Side-chain changes in a minibinder against a Fis family transcriptional regulator

The site on this Fis family transcriptional regulator from Burkholderiaceae poses a problem of mixed chemistry. Leucines and alanines share a largely helical surface with arginines, glutamate, glutamines and histidine, so a binder must cover nonpolar groups while accommodating charged and polar neighbours. The structures and binding effects described here all come from computation, and none is an experimental finding.

Target sequence: MARPLKIRSGRPAMPKAMLLPLSTEHVRRLQLQHHLALAALSSSRGDVEQLACLTGVVHLSYFLRDPNVPDAPDDGLALLQHAEMALDACLARAAQGEAWTLQDDEHAAIARLLIEHDAQLARVRMHRYLDAWERVQRVTAAGARSPLPAAVQGAGQGTIST

Starting 72-residue minibinder: MKKKWSPKKDGREFIIASDNNSFAVYRKDDEIFILIQNDDGSETQSAPLKDIDEAISLLNRFGIELSPLEDE

Backbone model:
Amino acid sequence: MARPLKIRSGRPAMPKAMLLPLSTEHVRRLQLQHHLALAALSSSRGDVEQLACLTGVVHLSYFLRDPNVPDAPDDGLALLQHAEMALDACLARAAQGEAWTLQDDEHAAIARLLIEHDAQLARVRMHRYLDAWERVQRVTAAGARSPLPAAVQGAGQGTIST
Amino acid sequence: MKKKWSPKKDGREFIIASDNNSFAVYRKDDEIFILIQNDDGSETQSAPLKDIDEAISLLNRFGIELSPLEDE
């Protein structure tokens, strides 16, 4: 019954490279940039750029989740929500003139995020990566603060601490 | 990515580089930075790091092999 032949010379213009994973070196560059941002915010040597970088990682990681993945543990979304709350708390303190520094529990939340995102980057295909980044940019352009669903934190789109 | 890093350029003292020259560690004004060379030849630099040991540790976590740059 199945037809194994699916020759379609007129496929939409998606270059073959878009179907491959990110190159190992490209993944290493991204992973290193993210971990450098965490290191800067853990030692008060960063600024808003590192916070924006890691916020982008939260949102990118969210869009890289397969919406139909049954293997995601229940805490997969909670991991992203905790990381976003940590970054929001850091931003709120910095906006009041405090140093750009993550507290120990906030650092731990971001470290867990980066472990998961490192794995996402290592397996993602180029077209999915680019599509997810376009979605991140659209959220920003629309003026939305976060694409994540609200946690049980009482403030909806949680721009306030915790 | 085959462009070799110069040991001293533009006030930056390059100390260590990856074998493929995609990554480097440099000192400027007594601060340590990691520099990343992107595929289009542009460069991305880190915030200042605590010291050279932190830079090496981070690069090693990602399997980036490093060699000292020759001085002069």

At the outset, the binder's strand residues F23, I34 and I36 and helix residues L59 and F62 cover the region around target L32 and L36. Binder loop residues N20 and S22 hydrogen-bond to target E25, and binder D39 forms a salt bridge with target R29. Each step makes paired changes to the binder, beginning from the running best, so neither change can be judged alone.

Step 1 introduces I56K and R61M. Predicted binding strength for this variant is far higher than for the starting design. Position 56, in the binder helix, has no persistent target contact before or after. Further along that helix, R61 only grazes target H35, whereas methionine rests against it, and binder F23 gains contact with target E25. An uncharged, flexible chain plausibly suits the histidine ring and this arginine-bearing face. The variant becomes the running best.

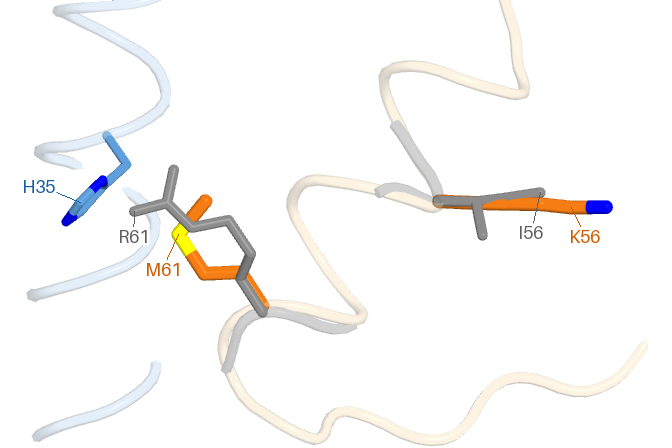
R61M and I56K with target H35; in all close-ups, old side chains are gray, new ones orange and target residues blue. Here and below, any dashes link polar atoms that lie close in one sampled model; a bond that most other predictions lack is treated as absent in the text.

In step 2, with F23L and L58V, the binder is predicted to hold the target far more loosely. F23 lies against target E25, R28, R29 and L32, while helix residue L58 skims target L32, H35, L36 and A39. The variant cannot be placed reliably, so its contacts are unknown. Both side chains shrink, which may leave the surface around target L32 underfilled. The running best stands.

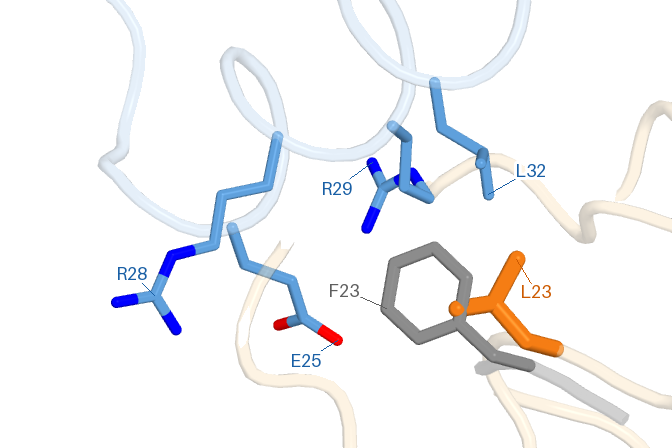
F23L with target E25, R28, R29 and L32.

Step 3 applies D39V and A47K, which are expected to yield a looser binder. Valine gives up the salt bridge to target R29, and binder I36 and T44 lose target Q33. Loop residue 47, previously marginal, now meets target A40 and Q50 and pairs with target D47, while binder E31 pairs with target R45. These peripheral gains apparently fail to offset the central losses, and both changes are dropped.

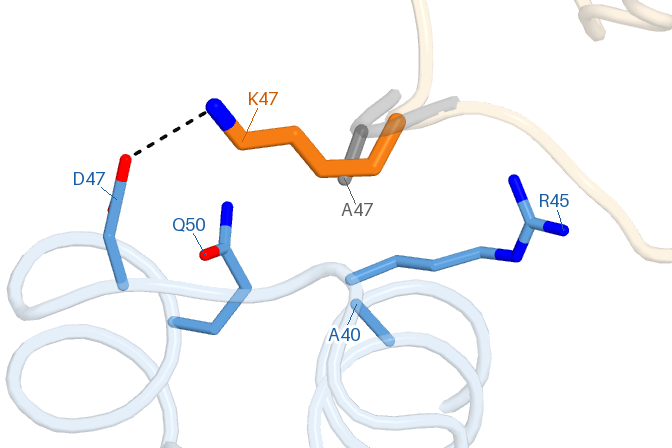
A47K with target A40, R45, D47 and Q50.

For the N20S and I36S variant of step 4, computed binding strength is far lower than for the running best. Serine 20 loses the hydrogen bond to target E25. Serine 36 only brushes target R29, where isoleucine covered target R29, L32 and Q33. Binder F23 and T44 also lose target E25 and Q33, respectively. The serines are probably too short for these roles, and neither is kept.

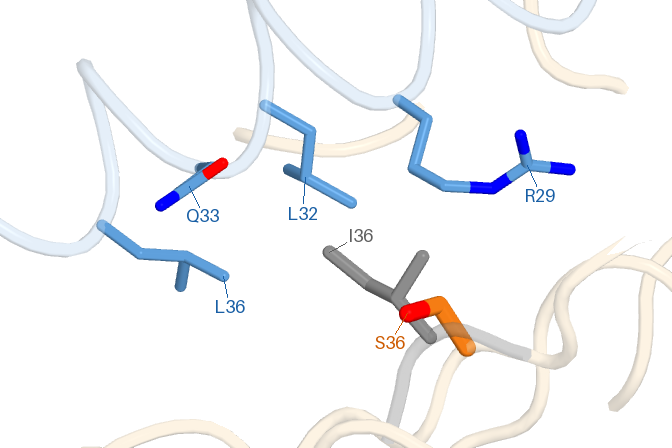
I36S with target R29, L32, Q33 and L36.

With K2D and S22K in step 5, the binder is predicted to bind more loosely. Aspartate 2 removes a positive charge near target R29 but finds no lasting partner. Lysine 22 touches target E25 without the serine's hydrogen bond. Binder L49 gains target L36, but F23 and T44 lose the same contacts as in step 4, and binder D39 sits near the like-charged target E25. Charges that look complementary apparently do not replace a well-placed hydrogen bond, and the variant is set aside.

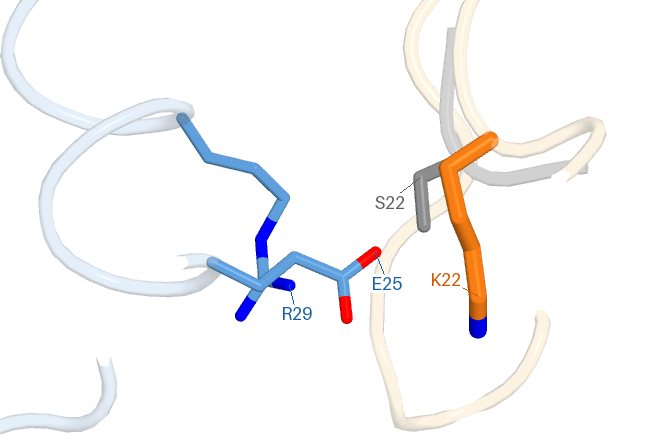
S22K with target E25 and R29.

In step 6, T44I and L59M are expected to yield a tighter binder. Strand residue 44 still contacts target Q33, and helix residue 59 still contacts target L32, so the contacts alone do not explain the gain. Isoleucine may cover the glutamine's methylene groups better, and methionine may adapt more readily to the leucine. This variant is the new running best.

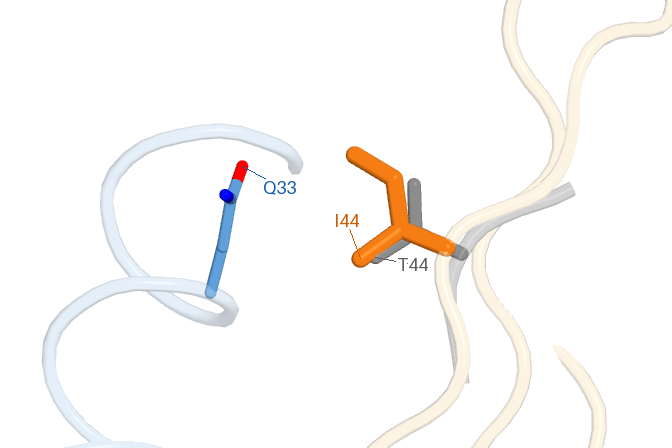
T44I with target Q33.

Step 7 tests I36N and D39E, and modelled binding strength is far lower than for the running best. No dependable bound structure emerges. Asparagine puts a polar amide where isoleucine covered target L32, and glutamate keeps the charge that paired with target R29 but extends its reach. Either could disturb the fit, and both are discarded.

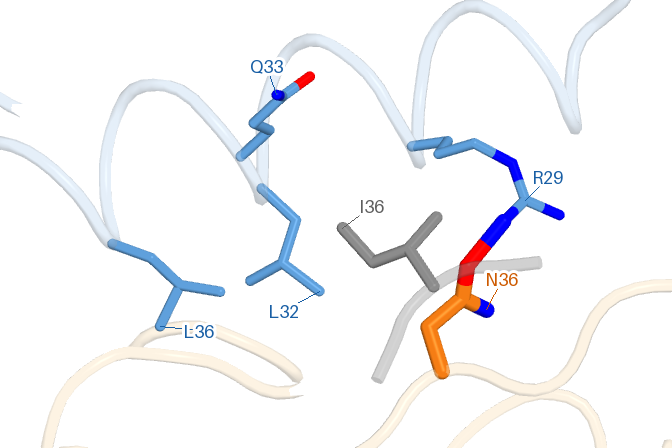
I36N with target R29, L32, Q33 and L36.

Carrying A47G and F62Y in step 8, the binder is predicted to bind far more loosely. A47 lightly touches target A40, R45, G46 and Q50. F62 lies against target Q31, L32 and H35, with a backbone hydrogen bond to target R28. The variant's placement is uncertain, but glycine could loosen the loop, and the tyrosine hydroxyl may lack room. The running best is unchanged.

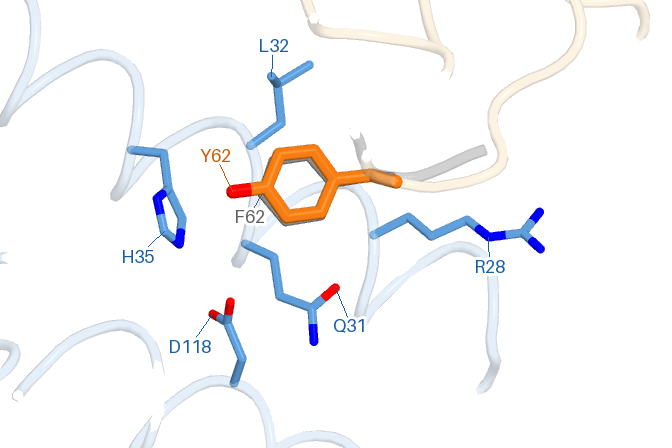
F62Y with target R28, Q31, L32, H35 and D118.

N38W and I64F, applied in step 9, are computed to yield a far looser binder. Both replace marginal contacts with fuller ones: strand residue W38 meets target H26, R29 and L30, and loop residue F64 meets target R28. However, binder F23 loses target E25 and M59 loses target L32. Bulk at the edges may lever the binder away from the centre, and neither change is retained.

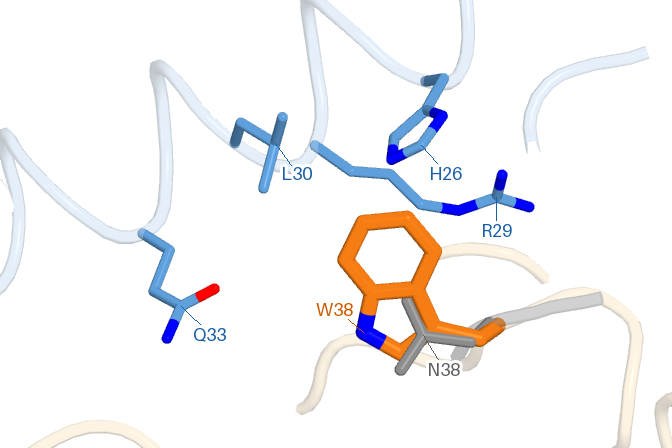
N38W with target H26, R29, L30 and Q33.

Predicted binding strength for the S46L and L58M variant, step 10, is far lower than for the running best. Loop residue S46 sits against target L36, and L58 skims target L32, L36 and A39. With no trustworthy model of the new complex, the cause is unresolved, although leucine may crowd a space that fits serine. The variant is dropped.

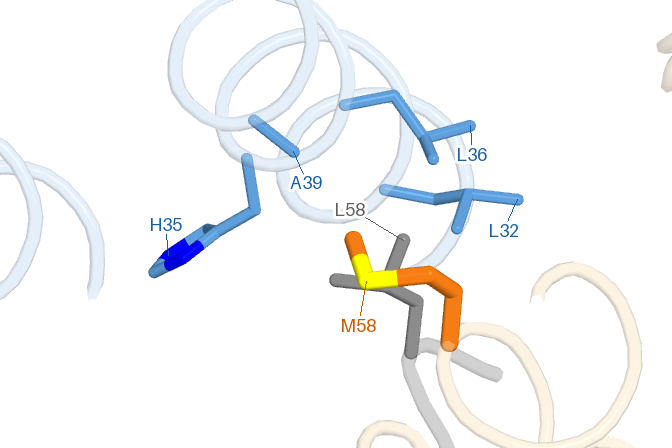
L58M with target L32, H35, L36 and A39.

Step 11 brings K2E and F62T, and the binder is expected to grip the target far more loosely. Glutamate 2, like the earlier aspartate, removes the like charge near target R29 without gaining a partner. Threonine 62 keeps target Q31 and L32 but loses H35 and the backbone bond to R28. Binder L58 takes up target H35, and G63 and I64 engage target R28, yet this seems a poor substitute for the phenyl ring. The running best stands.

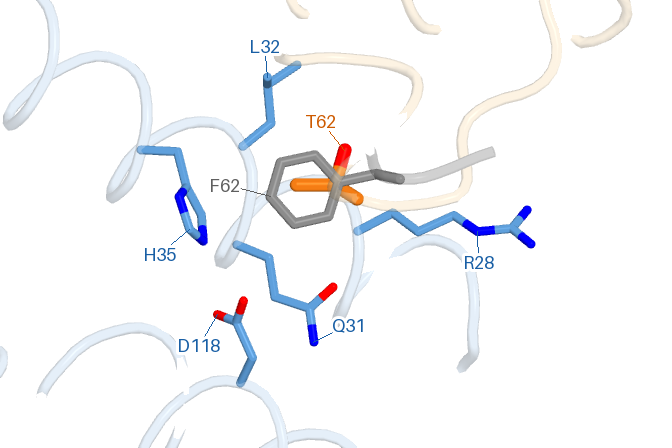
F62T with target R28, Q31, L32, H35 and D118.

In step 12, P48L and M61V are predicted to yield a far looser binder, with no reliable bound arrangement. P48 only grazes target R45 but may stiffen its loop. Valine is shorter than the methionine that reached target H35 and generally less suited to a helix. Neither change is kept.

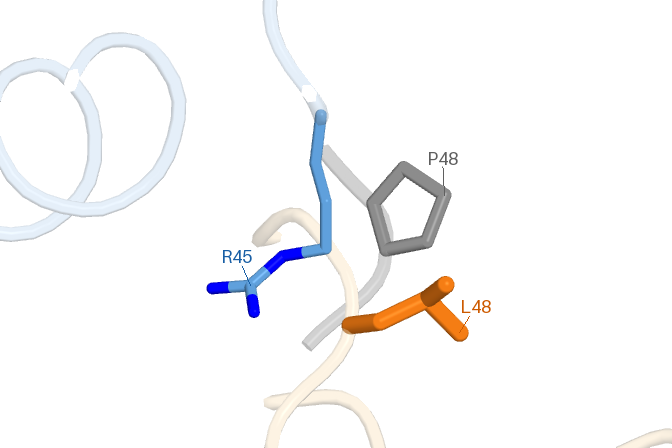
P48L with target R45.

For D39W and K50D in step 13, computed binding strength is far lower than for the running best. Tryptophan trades the salt bridge with target R29 for contact with target H26. Binder position 50 stays at the fringe of target R45 despite its reversed charge. As in step 3, the lost ion pair is a likely cost, and the variant is discarded.

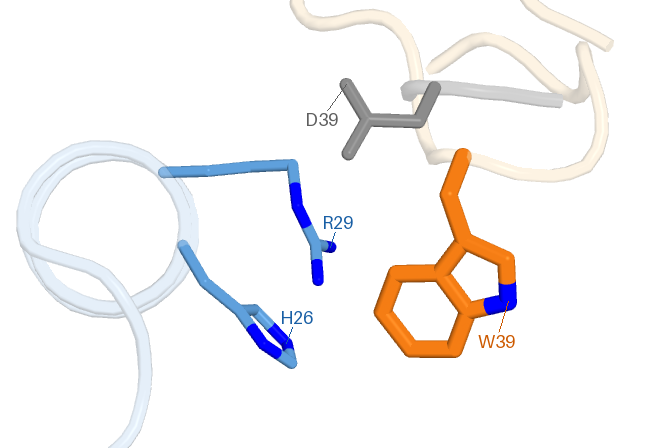
D39W with target H26 and R29.

With I36A and I64F in step 14, the binder is predicted to bind far more loosely, and its position cannot be established. Alanine removes most of the side chain that covered target R29, L32 and Q33, while phenylalanine again enlarges a marginal contact near target R28 and L32. Together with the serine and asparagine variants, this suggests that position 36 needs nonpolar bulk. The running best remains.

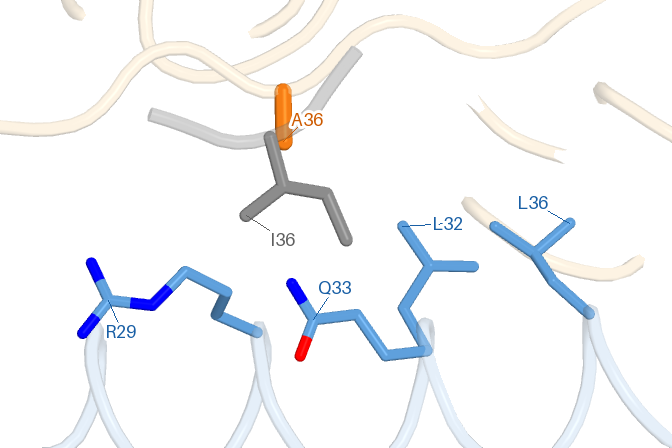
I36A with target R29, L32, Q33 and L36.

Step 15 applies A47V and K50R, which are expected to yield a far looser binder. Valine 47 shifts to target L36, and arginine 50 remains marginal to target R45. Binder I36 gains target L36 and P48 gains target R45, but S22 loses its hydrogen bond to target E25, and F23 loses target E25 and R28. The binder seems to tilt away from that end of the site, and both changes are dropped.

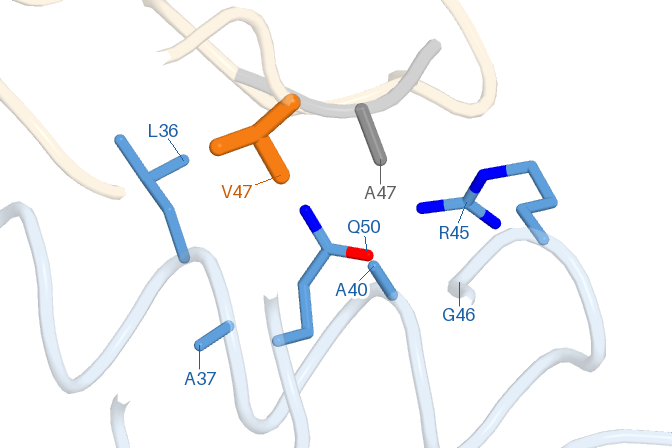
A47V with target L36, A37, A40, R45, G46 and Q50.

In step 16, predicted binding strength for the F23Y and L58F variant is higher than for the running best. Tyrosine 23 keeps target R28, R29 and L32, though not E25. Phenylalanine 58 settles against target L32, L36 and A39, which leucine only skimmed. Binder F62 and I64 gain contact with target R28, while S46 loses target L36. The larger ring at 58 plausibly fills spare room over the nonpolar patch. Both changes are kept.

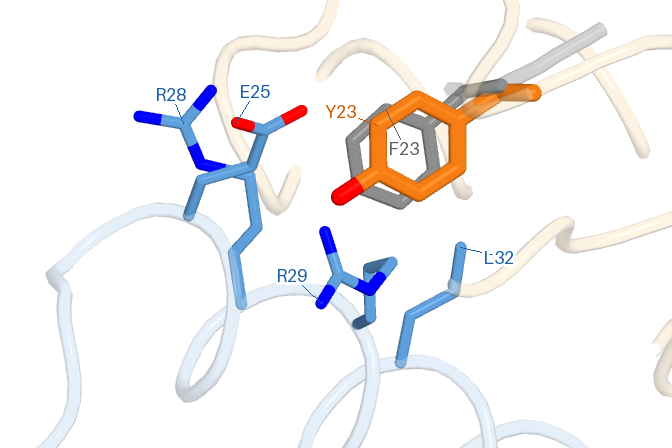
F23Y with target E25, R28, R29 and L32.

This variant is the best overall, combining F23Y, T44I, I56K, L58F, L59M and R61M. It has a confidently modelled interface and is predicted to bind far better than the starting design.

Final sequence: MKKKWSPKKDGREFIIASDNNSYAVYRKDDEIFILIQNDDGSEIQSAPLKDIDEAKSFMNMFGIELSPLEDE

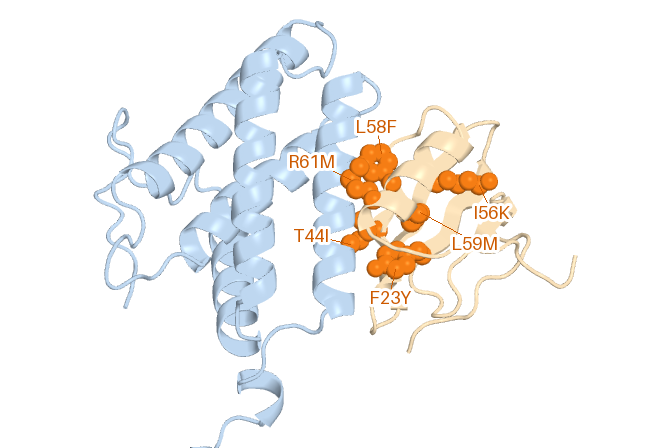
The final complex, with the target pale blue, the binder pale orange and side chains that differ from the start as orange spheres.

The predictions favor close nonpolar coverage of target L32 and L36 and their neighbours. On the binder, this means an aromatic ring at 23, isoleucine at 34, 36 and 44, phenylalanine at 58 and 62, and methionine at 59. Methionine at 61 belongs to the most favorable pair of changes, although its contact with target H35 is not prominent in the final model. Around this core, binder N20 and S22 hydrogen-bond to target E25 and K2 pairs with it, while binder N38 hydrogen-bonds to target R29 and D39 supplies its counter-charge.

With the caution that every change is judged in a pair, the predictions argue against shrinking binder residues 23, 36 or 62, adding a hydroxyl at 62, or replacing D39 or A47. They also disfavor large rings at 38, 39 and 64, and new contacts at the rim that come at the expense of those along target E25 to Q33.